The target is a polyketide cyclase/dehydrase from Oscillospiraceae, or possibly one domain of it: MKRERISQMAAVLHAPVEQVWNVVTDNTDWSWRSDLCAIKEKPDGVTFIEYPKKGSETVFRIVKKDPYRLYAFHMEHAMFTGEWTGEFSKAPSGGTCIVFTERLRIRNPVIWLLSFALMDLHGMQERYFHDLRVKLGEKSDEEA

The starting binder is a nanobody of 112 residues: EVQLVESGGGLVQAGGSLRLSCVASGIISNSDPMAWYRQPPGNERDWVATIYDDKTYYADSVKGRFTVSRDNAKNTLYLQMNSLEPEDTATYYCWDYSRMIWGQGTLVTVSS

Here is the predicted structure of the unmutated complex.
Amino acid sequence: MKRERISQMAAVLHAPVEQVWNVVTDNTDWSWRSDLCAIKEKPDGVTFIEYPKKGSETVFRIVKKDPYRLYAFHMEHAMFTGEWTGEFSKAPSGGTCIVFTERLRIRNPVIWLLSFALMDLHGMQERYFHDLRVKLGEKSDEEA
Amino acid sequence: EVQLVESGGGLVQAGGSLRLSCVASGIISNSDPMAWYRQPPGNERDWVATIYDDKTYYADSVKGRFTVSRDNAKNTLYLQMNSLEPEDTATYYCWDYSRMIWGQGTLVTVSS
Repeated sequence: MKRERISQMAAVLHAPVEQVWNVVTDNTDWSWRSDLCAIKEKPDGVTFIEYPKKGSETVFRIVKKDPYRLYAFHMEHAMFTGEWTGEFSKAPSGGTCIVFTERLRIRNPVIWLLSFALMDLHGMQERYFHDLRVKLGEKSDEEA
Repeated sequence: EVQLVESGGGLVQAGGSLRLSCVASGIISNSDPMAWYRQPPGNERDWVATIYDDKTYYADSVKGRFTVSRDNAKNTLYLQMNSLEPEDTATYYCWDYSRMIWGQGTLVTVSS
């Protein structure tokens, strides 16, 4: 049994794709993320660690970085492994369309069942998109 | 199935140079991070250098002496090693982050 959780969320932003990409991929300017205490980059150029305000750290390893189009990484956490994919494109309206996909494989079957009750993956993505819009100086789509 | 094949290792005196090659059997591109690692005798594999998106990264122990580069038309990753020291003695491995595959390794021995 794979014990997988998959969450995908899309948004349309007003900012141009280069600006959105630079904000998402800049691990040195992470304070806009309301869920984090820190991001630390490893010297290998592909590994970074997110230290959340709640819970334990996640280790990320970049597996694809195609500027302004595709950003993907592998995730390692005490409770799960996973993959994250961010797709970027120009929106027909002139801004940016983003599609972020997170696939988690939960290590323990009991924790996998509990994760449906205790881990709000969609809500975590919504918080990320809200923080991103604030960083870009934009209003949330939910407010419109 | 993609395979990575390293070559160019050998015996060299301290202060010498070697150029390692890693040929991929599939297409590689700038968006595919690739790296060199090394495993000294009796030790764990250590990171040496990474390349992607026209950027290069180096372990402190090799900065200024080693240069990683790639030729995407030939599906080949290179490691130019200059000013070699006995501590550089190791089996050198090519690593493809996107495919999560290792090469078979090429032995470099640096004698004093």

The site of interest includes the target's loop residues P43 to V46 and its strand residues R61 to D66 and R69. All structures and outcomes here come from a computational model, and none is measured experimentally. Residues are numbered sequentially along each chain, without an antibody numbering scheme. Each candidate mutates the reference, meaning the best binder so far, and is compared with it.

The model cannot place the starting binder with confidence, so S31 in CDR1 and Y52 in CDR2 have no known partners. What do S31→Y and Y52→L do together?

Prediction: The candidate scores above the start and becomes the reference. Y31 lies against target K65, D66 and P67, and its backbone forms a hydrogen bond with that of K65. L52 also meets K65. Both side chains probably suit the hydrocarbon stem of this lysine, though their contributions cannot be separated here.

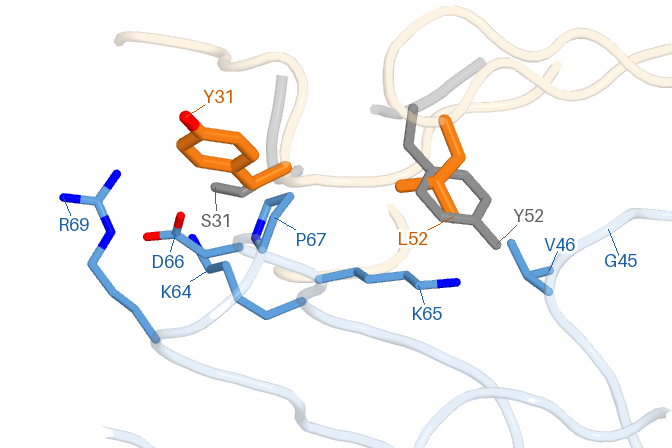
S31→Y and Y52→L near target K65, D66 and P67, with old side chains gray, new ones orange and target residues blue. Dashes in these pictures mark polar contacts in a single prediction; the discussion ignores those that don't recur across predictions.

Binder P33, in CDR1, rests against target V46, I62 and V63. How does P33→I fare?

Prediction: The candidate is a far poorer predicted binder, with no reliable pose. Isoleucine is hydrophobic like these partners, so the patch may need proline's compact shape or its restraint on the backbone.

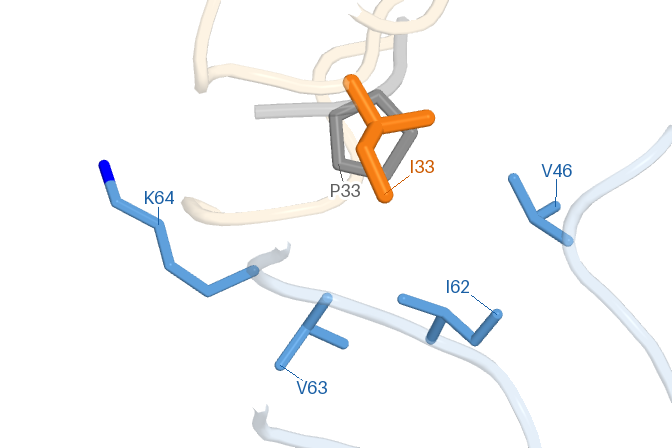
P33→I beside target V46, I62 and V63.

In CDR3, binder Y97 leans on target V46. What follows when Y97→G removes its side chain?

Prediction: The score is about level, and the reference keeps Y97. G97 only grazes target I62 and V63. Binder L52 now reaches target I62 while P33 loses it, and binder S98 gains a hydrogen bond to the backbone of target V63. This rearrangement may offset the missing ring.

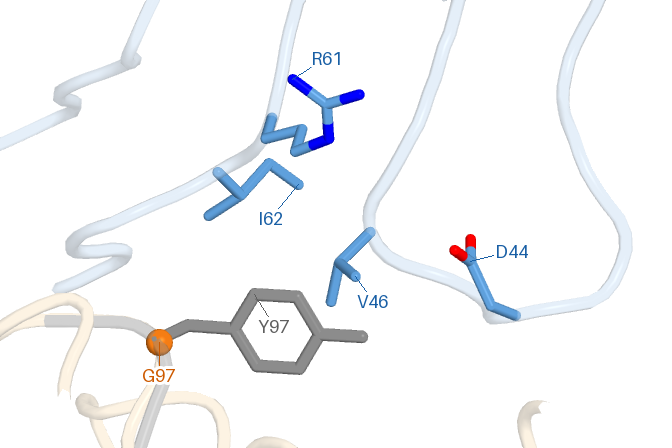
Y97→G with target D44, V46, R61 and I62.

Binder Y31 covers target K65, D66 and P67 and shares a backbone hydrogen bond with K65. What is the effect of Y31→I?

Prediction: Predicted affinity is far lower, and the model no longer settles on a pose. Isoleucine is shorter and branches close to the backbone, so it may cover this stretch poorly or disturb the backbone pairing.

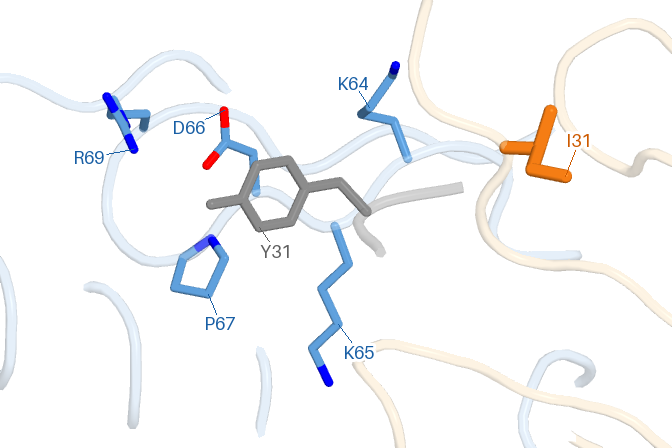
Y31→I, overlaid on the reference pose, with target K64 to P67 and R69.

Binder T50, in CDR2, makes a hydrogen bond to the backbone of target D44. What happens with T50→P?

Prediction: The candidate scores far below the reference and cannot be placed confidently. Proline has neither a hydroxyl nor a backbone NH to donate a hydrogen bond, and it may also distort the binder's own strand.

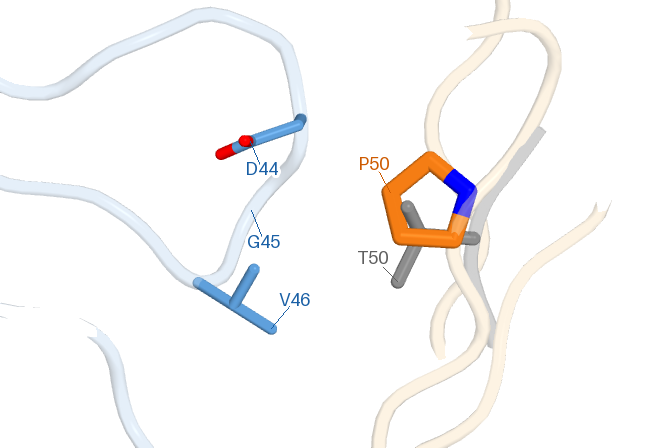
T50→P, overlaid on the reference pose, with target D44, G45 and V46.

While binder T50 bonds to the backbone of target D44, its CDR2 neighbour Y57 sits against D44 and G45. How do T50→Y and Y57→W perform as a pair?

Prediction: By the model, this candidate is much less likely to bind, and its position is uncertain. The larger side chains may crowd the target loop, but either mutation alone could be responsible.

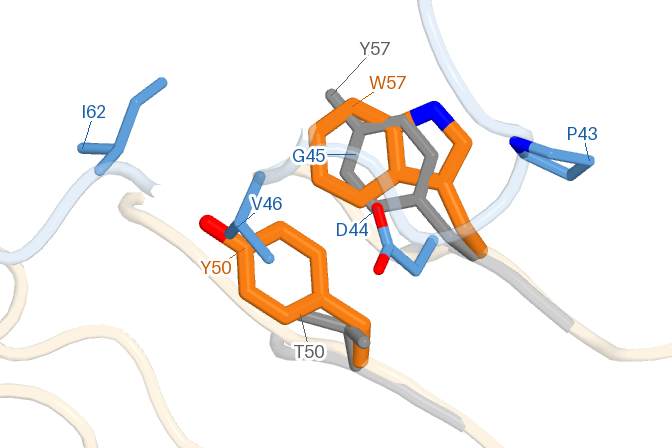
T50→Y and Y57→W, overlaid on the reference pose, with target P43 to V46 and I62.

Binder S98, in CDR3, touches target V63. What does S98→R change?

Prediction: The modelled interface deteriorates, and S98 stays. R98 still contacts target V63, but it brings a positive charge close to target K64. Repulsion between the two is the likely cost.

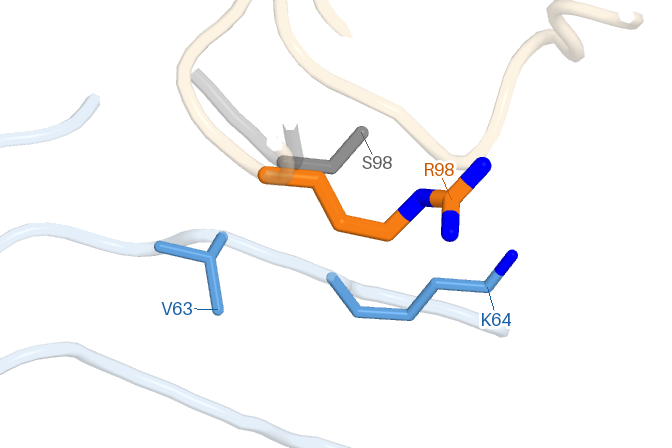
S98→R beside target V63 and K64.

Binder P33 meets target V46, I62 and V63, and binder L52 meets target K65. What comes of combining P33→Q with L52→Y?

Prediction: The candidate falls far below the reference in score, with no dependable pose. Glutamine would put a flexible, polar side chain on a hydrophobic patch, and tyrosine restores the starting residue at 52. Either could contribute to the loss.

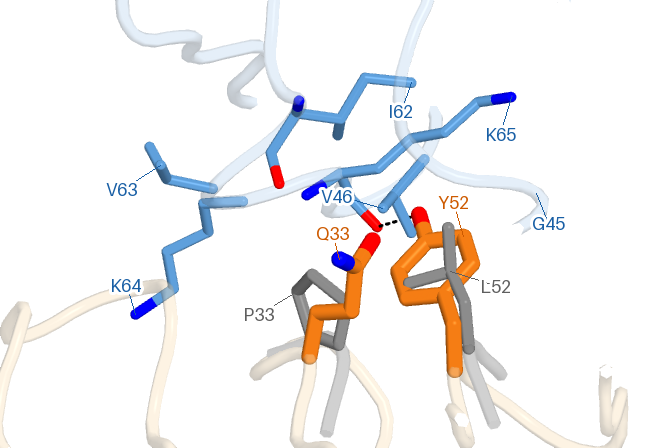
P33→Q and L52→Y with target G45, V46 and I62 to K65.

Binder D32, in CDR1, forms a salt bridge with target K64, and binder Y57 lies on target D44 and G45. What is the result of D32→I with Y57→F?

Prediction: Predicted affinity is higher, and both mutations enter the reference. I32 only brushes target V63, F57 keeps the contacts with D44 and G45, and binder Y31 now also rests on target K64. An exposed salt bridge often contributes little because water competes for both charges, and the new packing may more than replace it. This pair alone does not show which mutation helps.

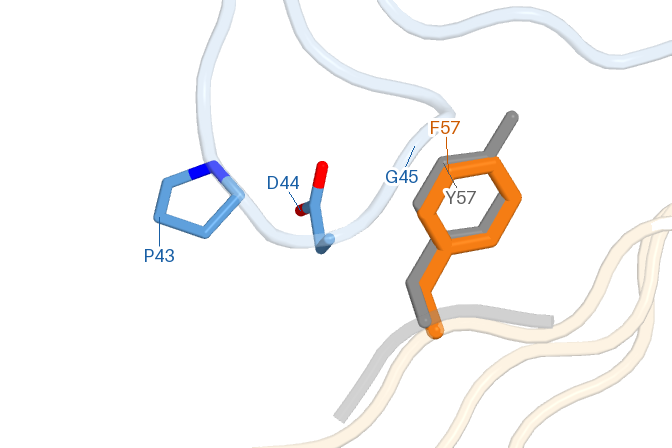
Y57→F beside target P43, D44 and G45.

Binder Y97 still contacts target V46. How does Y97→D compare?

Prediction: It is a much poorer predicted binder, and the pose becomes unreliable. Since glycine is tolerated in the earlier reference, losing the ring seems an incomplete explanation. A negative charge probably sits badly beside hydrophobic V46 and near the target's acidic D44.

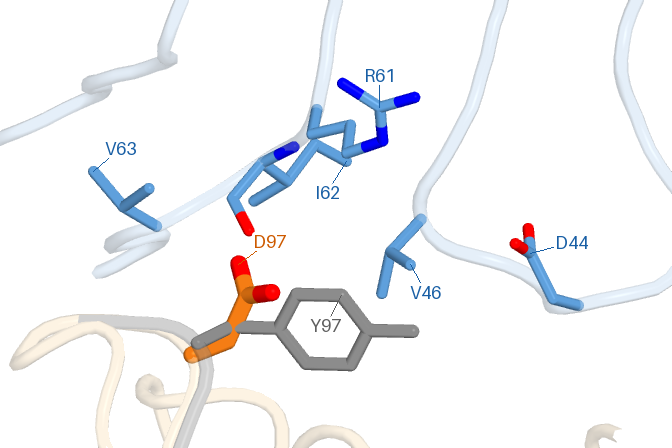
Y97→D, overlaid on the reference pose, with target D44, V46 and R61 to V63.

Y97→A gives the same binder position, next to target V46, a small uncharged side chain. Where does it score?

Prediction: It scores below the reference, so Y97 remains. A97 loses V46 and makes only glancing contact with target R61, I62 and V63. The compensating contacts seen with glycine do not appear, perhaps because alanine is less flexible or because the reference has since changed.

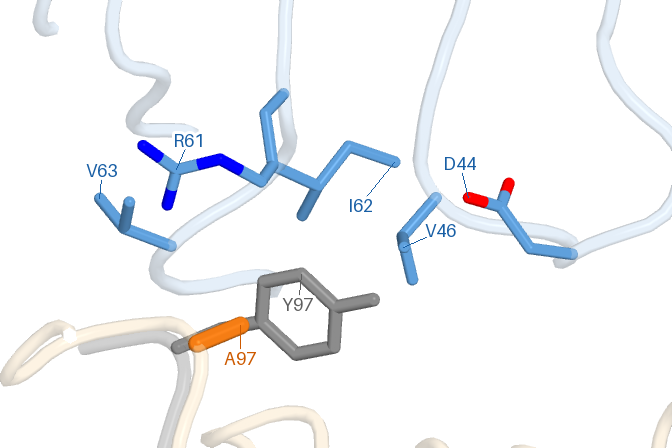
Y97→A with target D44, V46 and R61 to V63.

Binder Y31 now spans target K64, K65 and D66, with its backbone hydrogen bond to K65. What does Y31→R do?

Prediction: Predicted affinity is lower, and the tyrosine stays. R31 keeps all these interactions, reaches target P67 and adds a salt bridge with D66, so the contacts alone do not explain the drop. A flexible, charged chain may be costlier than a ring to hold in place near target K64 and K65.

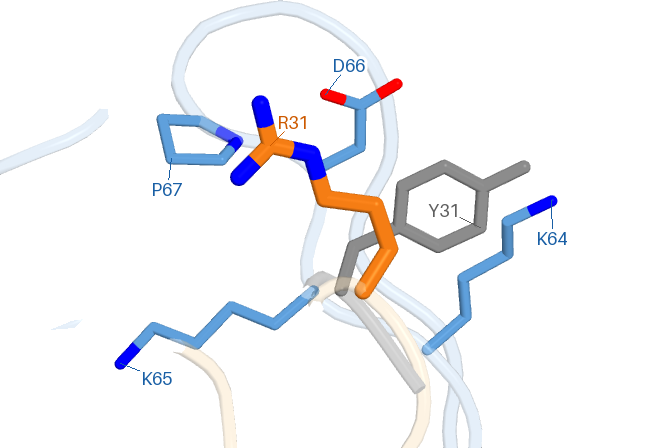
Y31→R with target K64 to P67.

Binder F57 lies against target D44 and G45. What is the outcome of F57→I?

Prediction: The candidate is less likely to bind, by the model, and is set aside. I57 hardly reaches target P43 and D44. Binder Y97 gains a hydrogen bond to D44, but binder Y31 loses target K64. Glycine leaves the loop backbone exposed at G45, and a flat ring probably covers it better than a branched chain.

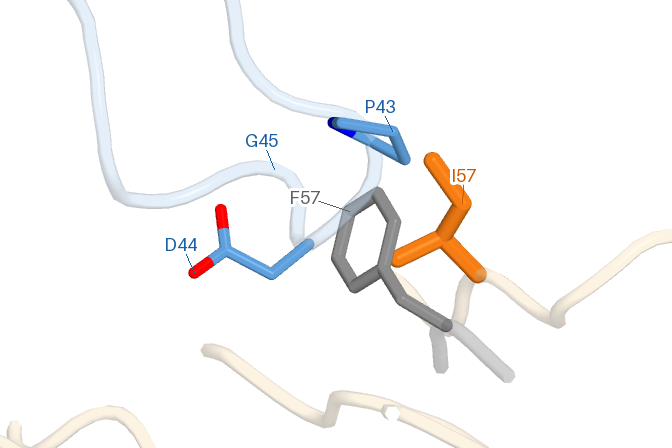
F57→I beside target P43, D44 and G45.

Binder D53, in CDR2, has no lasting contact with the target. What happens with D53→G?

Prediction: The candidate is a better predicted binder and becomes the reference. G53 makes no lasting contact either, so the gain has no direct explanation at the interface. Glycine may let the CDR2 turn adopt a more favorable shape, or removing the charge may help.

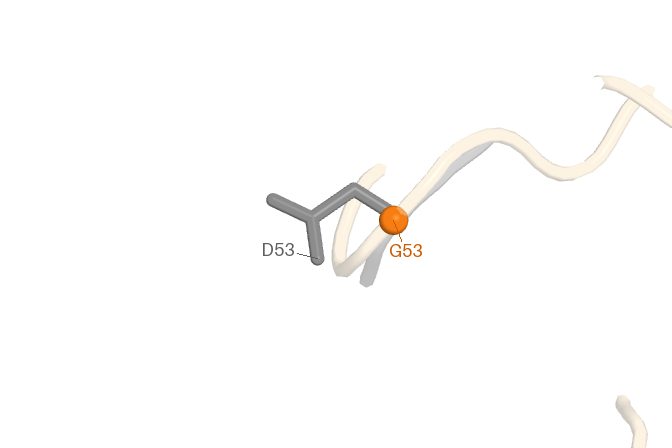
D53→G, with no target residue close enough to be drawn.

In this reference, binder S98 only skims target V63 and K64. How does S98→G fare?

Prediction: The score is essentially unchanged, and S98 is kept. G98 still skims V63. The serine side chain appears to add little, which fits the idea that arginine's penalty comes from its added charge or bulk.

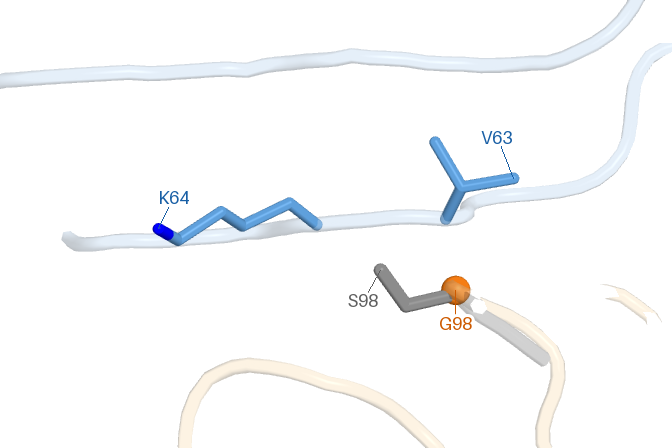
S98→G beside target V63 and K64.

Binder P33 rests on target V46, I62 and V63, and binder T50 bonds to the backbone of target D44. What do P33→L and T50→Y do together?

Prediction: The candidate scores far lower, and the model finds no convincing placement. The blame cannot be divided, but the result matches every other replacement at these positions. Both seem to need a close fit that the native proline and threonine provide.

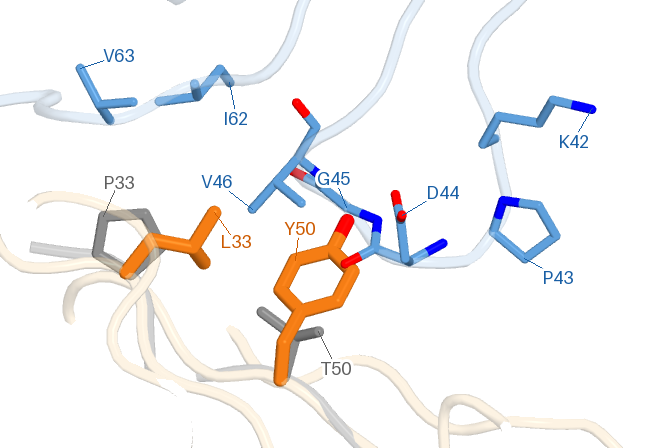
P33→L and T50→Y, overlaid on the reference pose, with target K42 to V46, I62 and V63.

Binder F57 covers target D44 and G45. What does adding a hydroxyl with F57→Y do?

Prediction: Predicted affinity is about the same, and F57 stays. Y57 touches the same target residues, while binder S98 settles against target V63 and binder Y31 loses target K64. Either ring seems adequate. This suggests that the earlier paired gain owes more to D32→I, although that mutation is never tested alone.

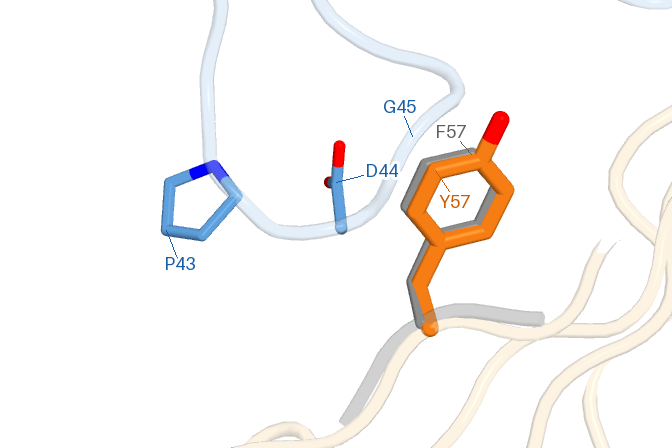
F57→Y beside target P43, D44 and G45.

The best design overall carries S31→Y, D32→I, Y52→L, D53→G and Y57→F. It scores far above the start, and the model has moderate confidence in its interface. Its sequence is: EVQLVESGGGLVQAGGSLRLSCVASGIISNYIPMAWYRQPPGNERDWVATILGDKTFYADSVKGRFTVSRDNAKNTLYLQMNSLEPEDTATYYCWDYSRMIWGQGTLVTVSS

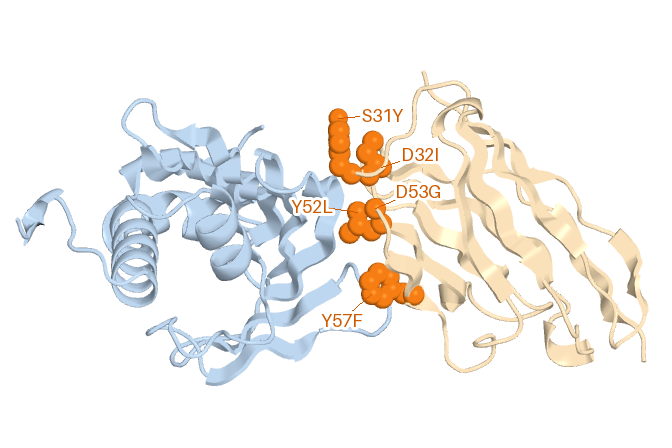
The whole final complex, with the target pale blue, the binder pale orange and side chains that differ from the start as orange spheres.

Along the target's strand, the predictions favor tyrosine at binder position 31, lying over target K64 to D66 and pairing its backbone with K65. Binder L52 adds a hydrophobic contact with K65, though its benefit is not isolated. On the hydrophobic patch of target V46, I62 and V63, they favor compact, rigid proline at binder position 33. Binder Y97 also meets V46, and glycine is its only tested substitute that holds the score.

At the target's loop, the predictions favor small, hydrogen-bonding threonine at binder position 50 for the D44 backbone, and phenylalanine or tyrosine at 57 over D44 and G45. Binder framework residue W47 rests on target P43 and D44 but is untested. Away from the main contacts, they favor glycine at binder position 53 and, less certainly, isoleucine at 32, while 98 accepts serine or glycine.

The predictions weigh against replacing binder P33 or T50, and against isoleucine in place of the rings at 31 and 57. They also disfavor aspartate or alanine at binder position 97 and arginine at 31 or 98. Although this site is rich in charged residues, the model appears to reward close packing and hydrogen bonds to the target's backbone more than salt bridges.